Designing a minibinder against the MarR repressor

A proline lodged in a helix, with arginines and aspartates close by, marks this site on MarR, a DNA-binding transcriptional repressor from Rhodobacterales. All structures and binding effects described here are computed, not measured.

Target sequence: MTDEDVSTQVTPLEQFLTYRLARIQSKLTAKDSRMLRELAGITSTQWRIIAILGCHGLCTAAQLSRIATMDKGLISRTVKSLQAEGLISTTRKATDNRAMYLDLTVAGRDIFDRMMPRMQARQTALRAYLDGLPTDMLNRAFDCLERAAEDPAF

Starting binder: MSKHARELLDWFLRQQRRYAAEAAANRDNPRRVYLLRRRTRRTAESFFEAFREEFGEEEFEAVLRELA

A model of the two together, with the target as the first chain:
């Protein structure tokens, strides 16, 4: 905090909520990204798609885009890389050849089964840092931020 | 056992129960039962390694006593 603030209403950049959220995410996921590379040979972006398919089952690209909060271009590139590595398969239904459905191969499911317990353990350990906060405070804060993000008037 | 170690153990046990139920539902399909048993073992191996790493030896020994 500097004395150069024009008024007490000006928020320094490093205190912007969007800036803090981005930095927190980057720092928290750095070890996860190394672990994914070292133990499974995949990126965090690839893991996100593998994890969604492992938890939800068969998905279209549109469903993946919505669940993963990824733009269509990134989804397309990541799906292509996962296909090239033999970790997912894609099909079109005989009755609707405009829809592409995605599922894990045996190899992709093996990665999911090996990595999900590790990711769960790290998530559980992270939640311990939040002990001491009132129950549901974090969930309510996320709900508020999600409302702002989805509000057309914001 | 700490609250968070308990939460992770509960998640693991839910996964193991899901695999067992799915295997029972598919007992007429030996290949599917084999694949589910493989998933059961792989998830368990990964769980115990991750649990020990994140929560340490004391909590790990407590889990082993509970599952014995």
């Amino acid at each position: 905090m500097t004395d150069e603030d024009v008024s007490t209403q000006v928020t320094p950049l490093e205190q912007f909520l969007t800036y803090r959220l981005a930095r927190i995410q980057s720092k928290l996921t750095a070890k996860d990204s190394r672990m994914l590379r070292e133990l499974a040979g995949i990126t965090s972006t690839q893991w996100r798609i593998i994890a969604i398919l492992g938890c939800h089952g068969l998905c279209t690209a549109a469903q993946l885009s919505r669940i993963a909060t990824m733009d269509k271009g990134l989804i397309s590139r990541t799906v292509k890389s996962l296909q090239a590595e033999g970790l997912i398969s894609t099909t079109r239904k005989a009755t609707d050849n405009r829809a592409m459905y995605l599922d894990l191969t045996v190899a992709g499911r093996d990665i999911f089964d090996r990595m999900m317990p590790r990711m769960q353990a790290r998530q559980t350990a992270l939640r311990a840092y939040l002990d001491g906060l009132p129950t549901d405070m974090l969930n309510r804060a996320f709900d508020c931020l999600e409302r702002a993000a989805e509000d057309p008037a914001f | 056992m700490s609250k968070h170690a308990r939460e992770l153990l509960d998640w693991f046990l839910r996964q193991q129960r899901r695999y067992a139920a799915e295997a029972a539902a598919n007992r007429d399909n030996p290949r599917r039962v084999y694949l589910l048993r493989r998933r059961t073992r792989r998830t368990a191996e990964s769980f115990f390694e991750a649990f020990r790493e994140e929560f340490g030896e004391e909590e790990f020994e407590a889990v082993l006593r509970e599952l014995a």

The binder has 68 residues, so every residue numbered above 100 here belongs to the target, including that proline, P117. Binder helix 1 presents H4, L8 and W11 to the target between M116 and D131, while helix 2 follows the charged stretch from R109 to R122. Each round modifies the current lead, initially the starting design, and substitutions carry forward only where stated.

1. What does R39→K do? Binder R39, in helix 2, forms a salt bridge with target D113 and lies against the like-charged R109. Result: The variant ranks far lower. It cannot be placed reliably on the target. Lysine keeps the charge, so arginine's reach or its broad hydrogen-bonding tip probably matters.

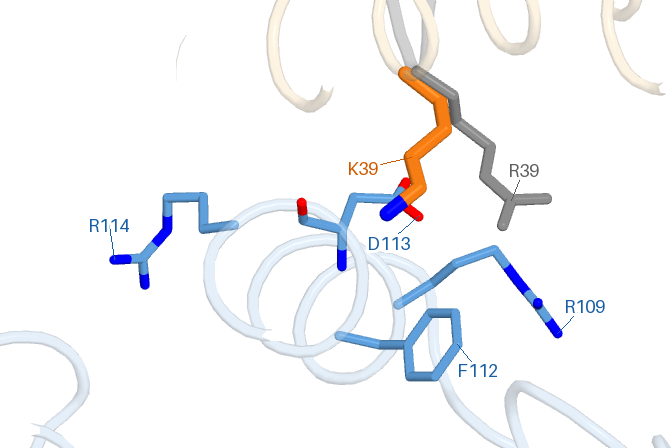
R39→K is overlaid on the earlier pose, with the old side chain gray, the new one orange, and target R109, F112, D113 and R114 blue. Each close-up shows one of several predicted models, with close polar atoms joined by dashes; the text counts only contacts that most of the models share.

2. How does R42→W + E54→P + F55→V fare? In helix 2, R42 pairs with target D110, E54 rests against A121 and R122, and F55 grazes T124. Result: The calculation strongly disfavors it. No dependable binding arrangement emerges. Proline may disrupt the helix, but its effect cannot be separated from the other two.

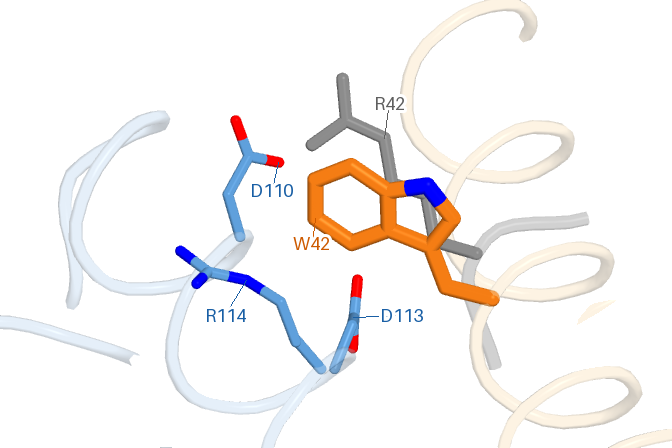
R42→W is shown with target D110, D113 and R114.

3. What follows from Y19→F + R39→K + E53→K? Y19 in helix 1 brushes target D113, while R39 and E53 in helix 2 form salt bridges with D113 and R118, respectively. Result: The design is predicted to bind far more weakly. Its placement is uncertain. R39→K was damaging alone and may be explanation enough, though K53 could also repel R118.

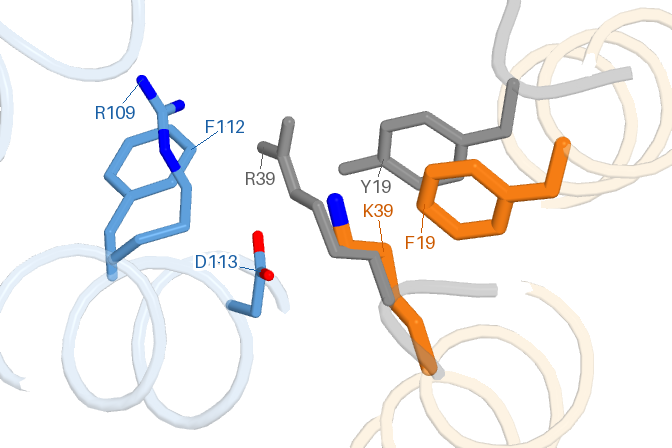
R39→K and Y19→F appear with target R109, F112 and D113.

4. What about R38→M + F47→W in helix 2? R38 pairs with target D110, and F47 lightly contacts P117. Result: The pair is expected to hurt. W47 settles against P117, but M38 makes no lasting contact. Either the lost charge or tryptophan's bulk could be responsible.

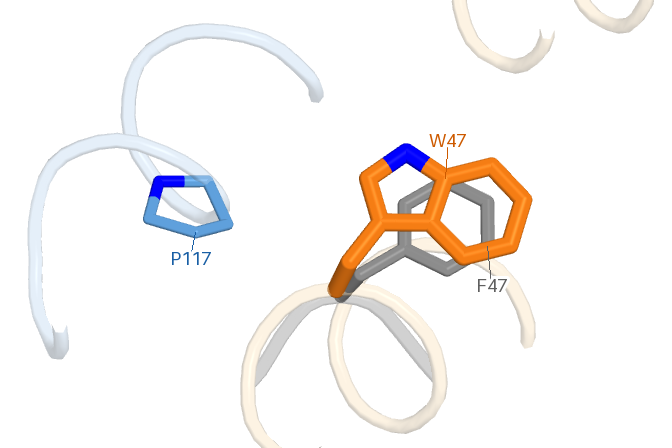
F47→W is drawn beside target P117.

5. How does E7→D + E54→K compare? E7 in helix 1 has no regular target partner, and E54 lies against A121 and R122. Result: The ranking is essentially unchanged, and the current lead stays. D7 is also unengaged, and K54 brings a positive charge near target R122. Position 54 apparently does not require an acid.

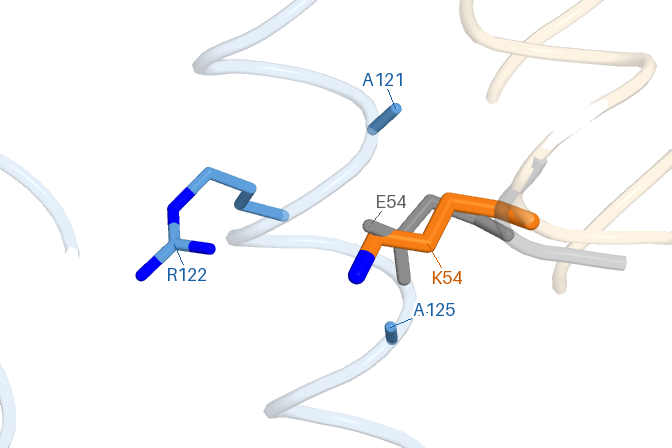
E54→K is shown with target A121, R122 and A125.

6. What happens with L8→V + E54→F? L8 in helix 1 nestles against target Q120 and A121, and E54 meets A121 and R122. Result: This variant ranks lower. Its position on the target is unresolved. Valine may be too short, or phenylalanine too bulky, for the surface around A121.

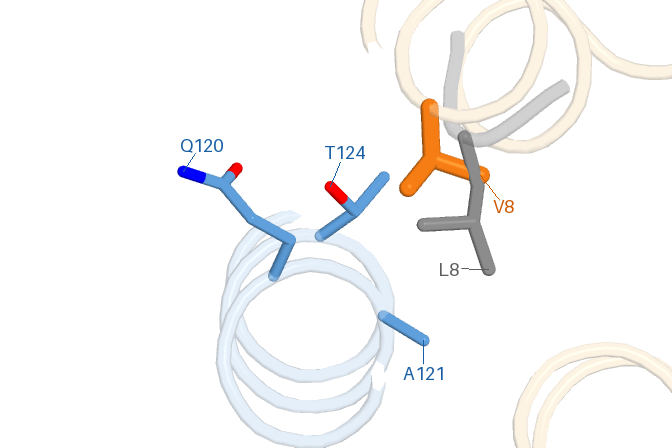
L8→V appears with target Q120, A121 and T124.

7. Where does T43→K + A50→S + E54→D rank? In helix 2, T43 skims target D113 and P117, A50 sits against R118, and E54 contacts A121 and R122. Result: It ranks far lower. No trustworthy complex is modelled. Serine and aspartate support helices less well than the residues they replace, and lysine may crowd the interface, but none is tested alone.

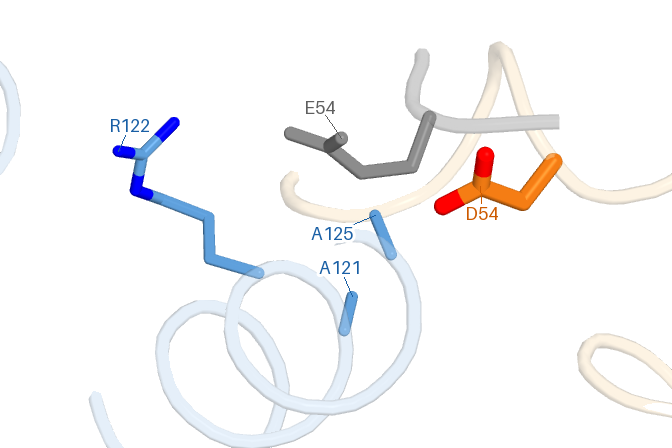
E54→D is overlaid on the earlier pose with target A121, R122 and A125.

8. What is the effect of D10→E + S46→A? D10 in helix 1 has no persistent target contact. S46 in helix 2 lies against target R114 and P117 and hydrogen-bonds to the R114 backbone. Result: The pair is favored by the calculation and enters the current lead. E10 remains unengaged. A46 keeps both neighbors without the hydrogen bond, and binder R42 now leans on R114. Alanine's small nonpolar side chain and helix preference plausibly suit this spot beside the proline, although E10 may contribute.

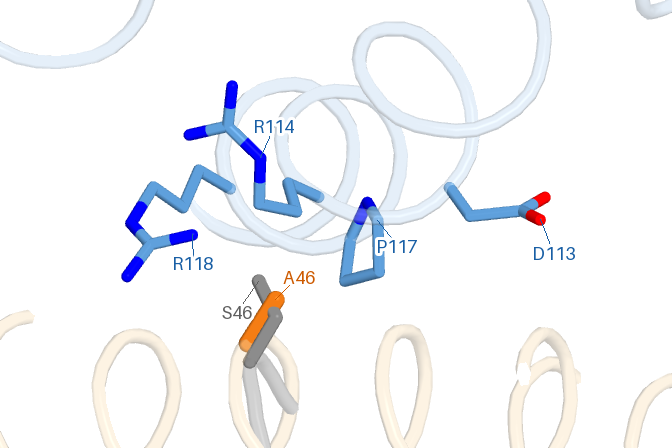
S46→A is shown with target D113, R114, P117 and R118.

9. What does L35→Y do? L35 in helix 2 makes a hydrophobic contact with target V106. Result: Weaker binding is predicted. Y35 only brushes R109, and binder R42 no longer rests against D110. The larger ring probably fits beside V106 less well than leucine in this setting.

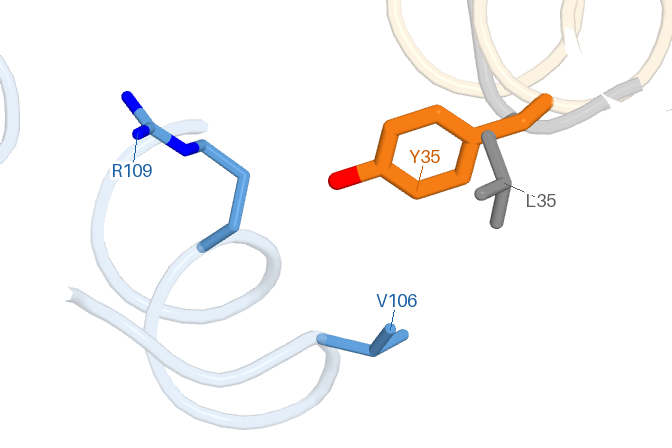
L35→Y appears with target V106 and R109.

10. How does A21→E fare? A21 in helix 1 makes no consistent contact with the target. Result: The substitution is expected to hurt. E21 makes none either, so the contacts do not explain the drop.

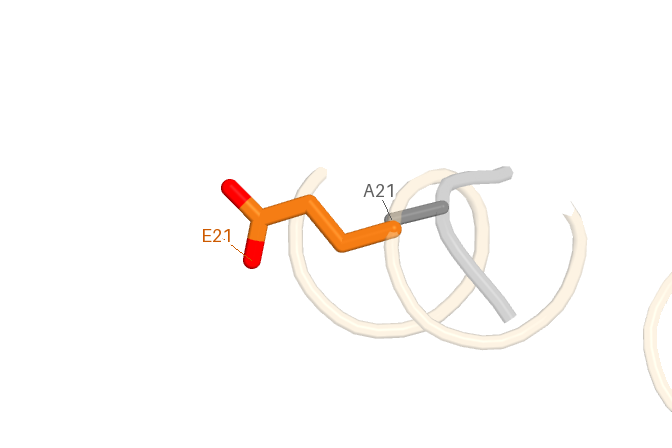
A21→E is shown with no target residue near enough to draw.

11. What comes of E49→M? E49 in helix 2 forms a salt bridge with target R118. Result: The calculation disfavors the change. Methionine only grazes R118, and binder R42 loses its close fit against D110. Since the new side chain is similarly long, the missing negative charge is the likely cause.

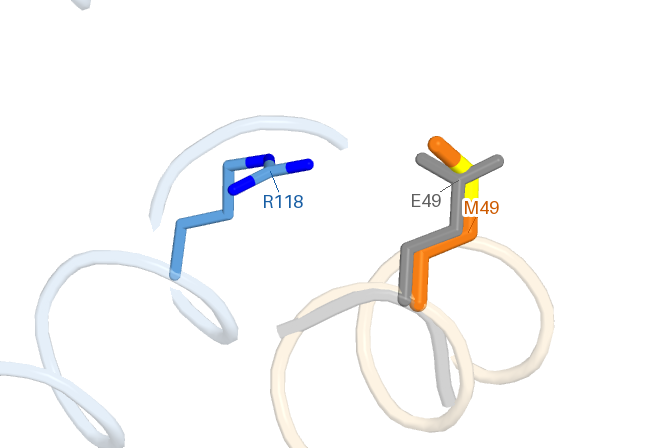
E49→M is drawn beside target R118.

12. What about R42→D + E49→R + A50→G? R42 bridges to target D110 and touches R114, E49 pairs with R118, and A50 lies against that same arginine. Result: Much weaker binding is predicted. The binder finds no well-defined position. Both charge reversals would put like charges together, and glycine may loosen helix 2, so any of the three could contribute.

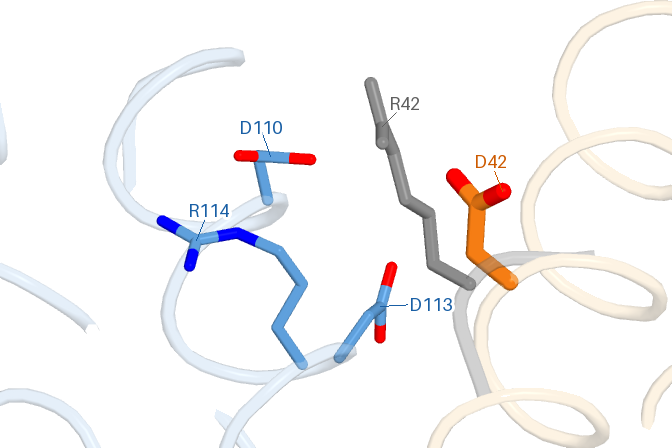
R42→D is shown with target D110, D113 and R114.

13. How does Y19→R + T43→D compare? Both old residues make glancing contact with target D113, and T43 also skims P117. Result: The pair ranks far lower. Its contacts cannot be assigned reliably. D43 may repel D113, though losing the aromatic ring at position 19 could also matter.

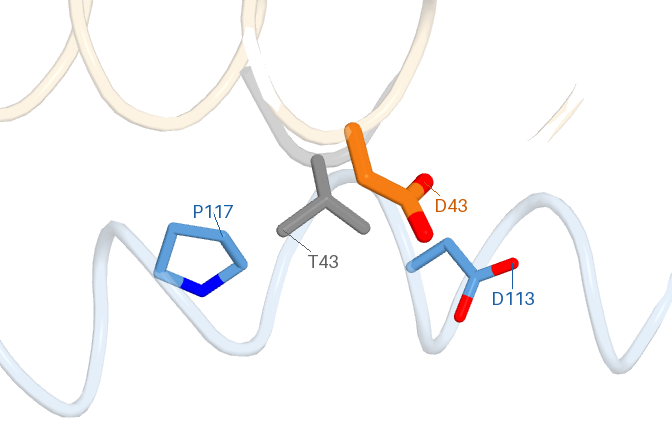
T43→D appears with target D113 and P117.

14. What happens with R32→Y + L35→Y + T43→I in helix 2? R32 has no stable target partner, L35 rests on V106, and T43 just reaches D113 and P117. Result: The design is predicted to bind more tightly and becomes the current lead. I43 fits against D113, Y32 stays unengaged, and Y35 brushes R109. Target D110 loses its salt bridge with binder R38 and its close fit with R42, whose salt bridge survives. Because L35→Y was disfavored alone, the fuller contact from isoleucine is a plausible source of the gain, but Y32 or the combination could also matter.

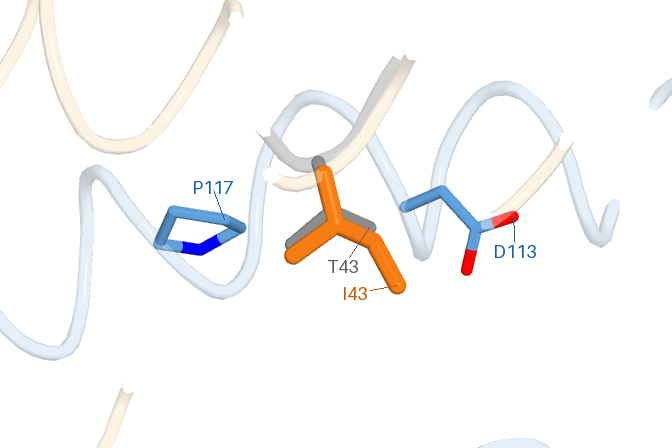
T43→I is shown with target D113 and P117.

15. Where does R39→H + F47→L rank? R39 still pairs with target D113 alongside R109, and F47 grazes P117. Result: It is strongly disfavored by the calculation. No reliable placement is found. Shorter, mostly neutral histidine probably cannot replace the arginine, consistent with round 1, though L47 may share responsibility.

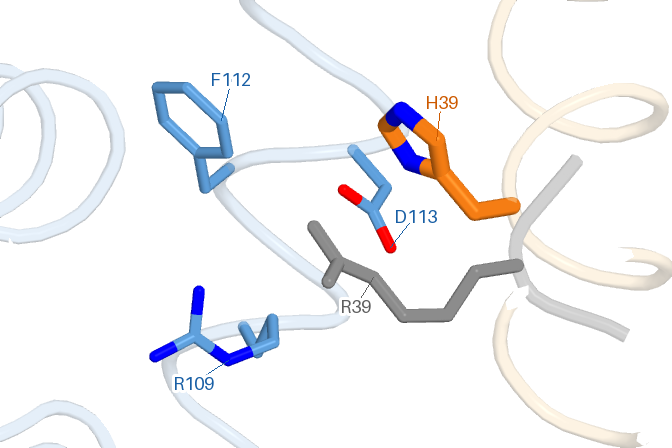
R39→H is overlaid on the earlier pose with target R109, F112 and D113.

16. What does R42→T do? R42 forms a salt bridge with target D110 and lies against the positively charged R114. Result: The substitution is expected to help and is kept. T42 gives up the bridge and tucks against D113 and R114. A compact, neutral side chain probably relieves repulsion from R114 while preserving contact.

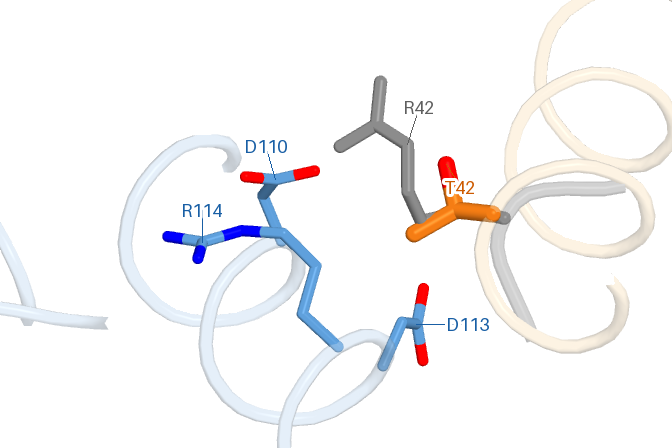
R42→T appears with target D110, D113 and R114.

The best design is that of round 16, which ranks far higher than the start and has a confidently modelled interface. It carries D10→E + R32→Y + L35→Y + R42→T + T43→I + S46→A.

Final binder: MSKHARELLEWFLRQQRRYAAEAAANRDNPRYVYYLRRRTRTIAEAFFEAFREEFGEEEFEAVLRELA

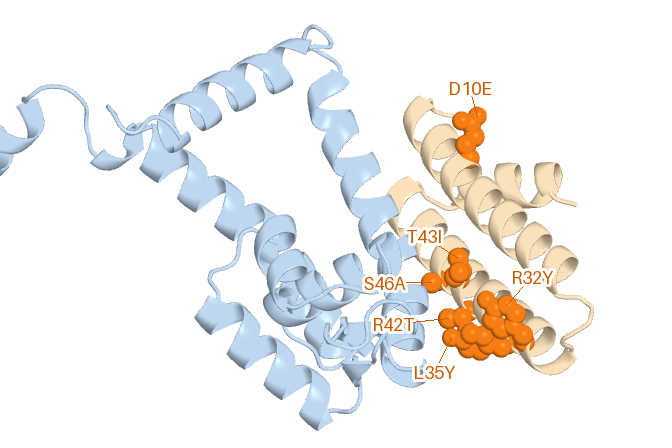
The whole final complex shows the target in pale blue and the binder in pale orange, with side chains that differ from the start as orange spheres.

Against this target, the predictions favor a helix with uncharged side chains between two salt bridges. Those bridges call for arginine at binder position 39, facing target D113, and glutamate at 49, facing R118. Between them, compact T42, nonpolar I43 and small A46 cover D113, R114 and P117, although only the threonine's benefit was isolated. Farther along, binder A50 lies against R118, F55 meets T124, and E54 pairs with R122, though lysine at 54 was tolerated earlier. Salt bridges to target D110 appear dispensable.

Helix 1 supplies the rest of the modelled interface. Aromatic W11 covers target M116, P117 and Q120, aliphatic L8 meets Q120 and A121, and H4 hydrogen-bonds to D131. Binder K3 and E7 pair with D131 and R127, respectively. None of these positions was varied alone, so their preferences are less certain.

The predictions argue against replacing R39, even with lysine, removing the charge at 49, or putting glutamate at 21. More tentatively, because the evidence comes from combined substitutions, they disfavor either charge at 43, aspartate or tryptophan at 42, and proline or glycine within helix 2.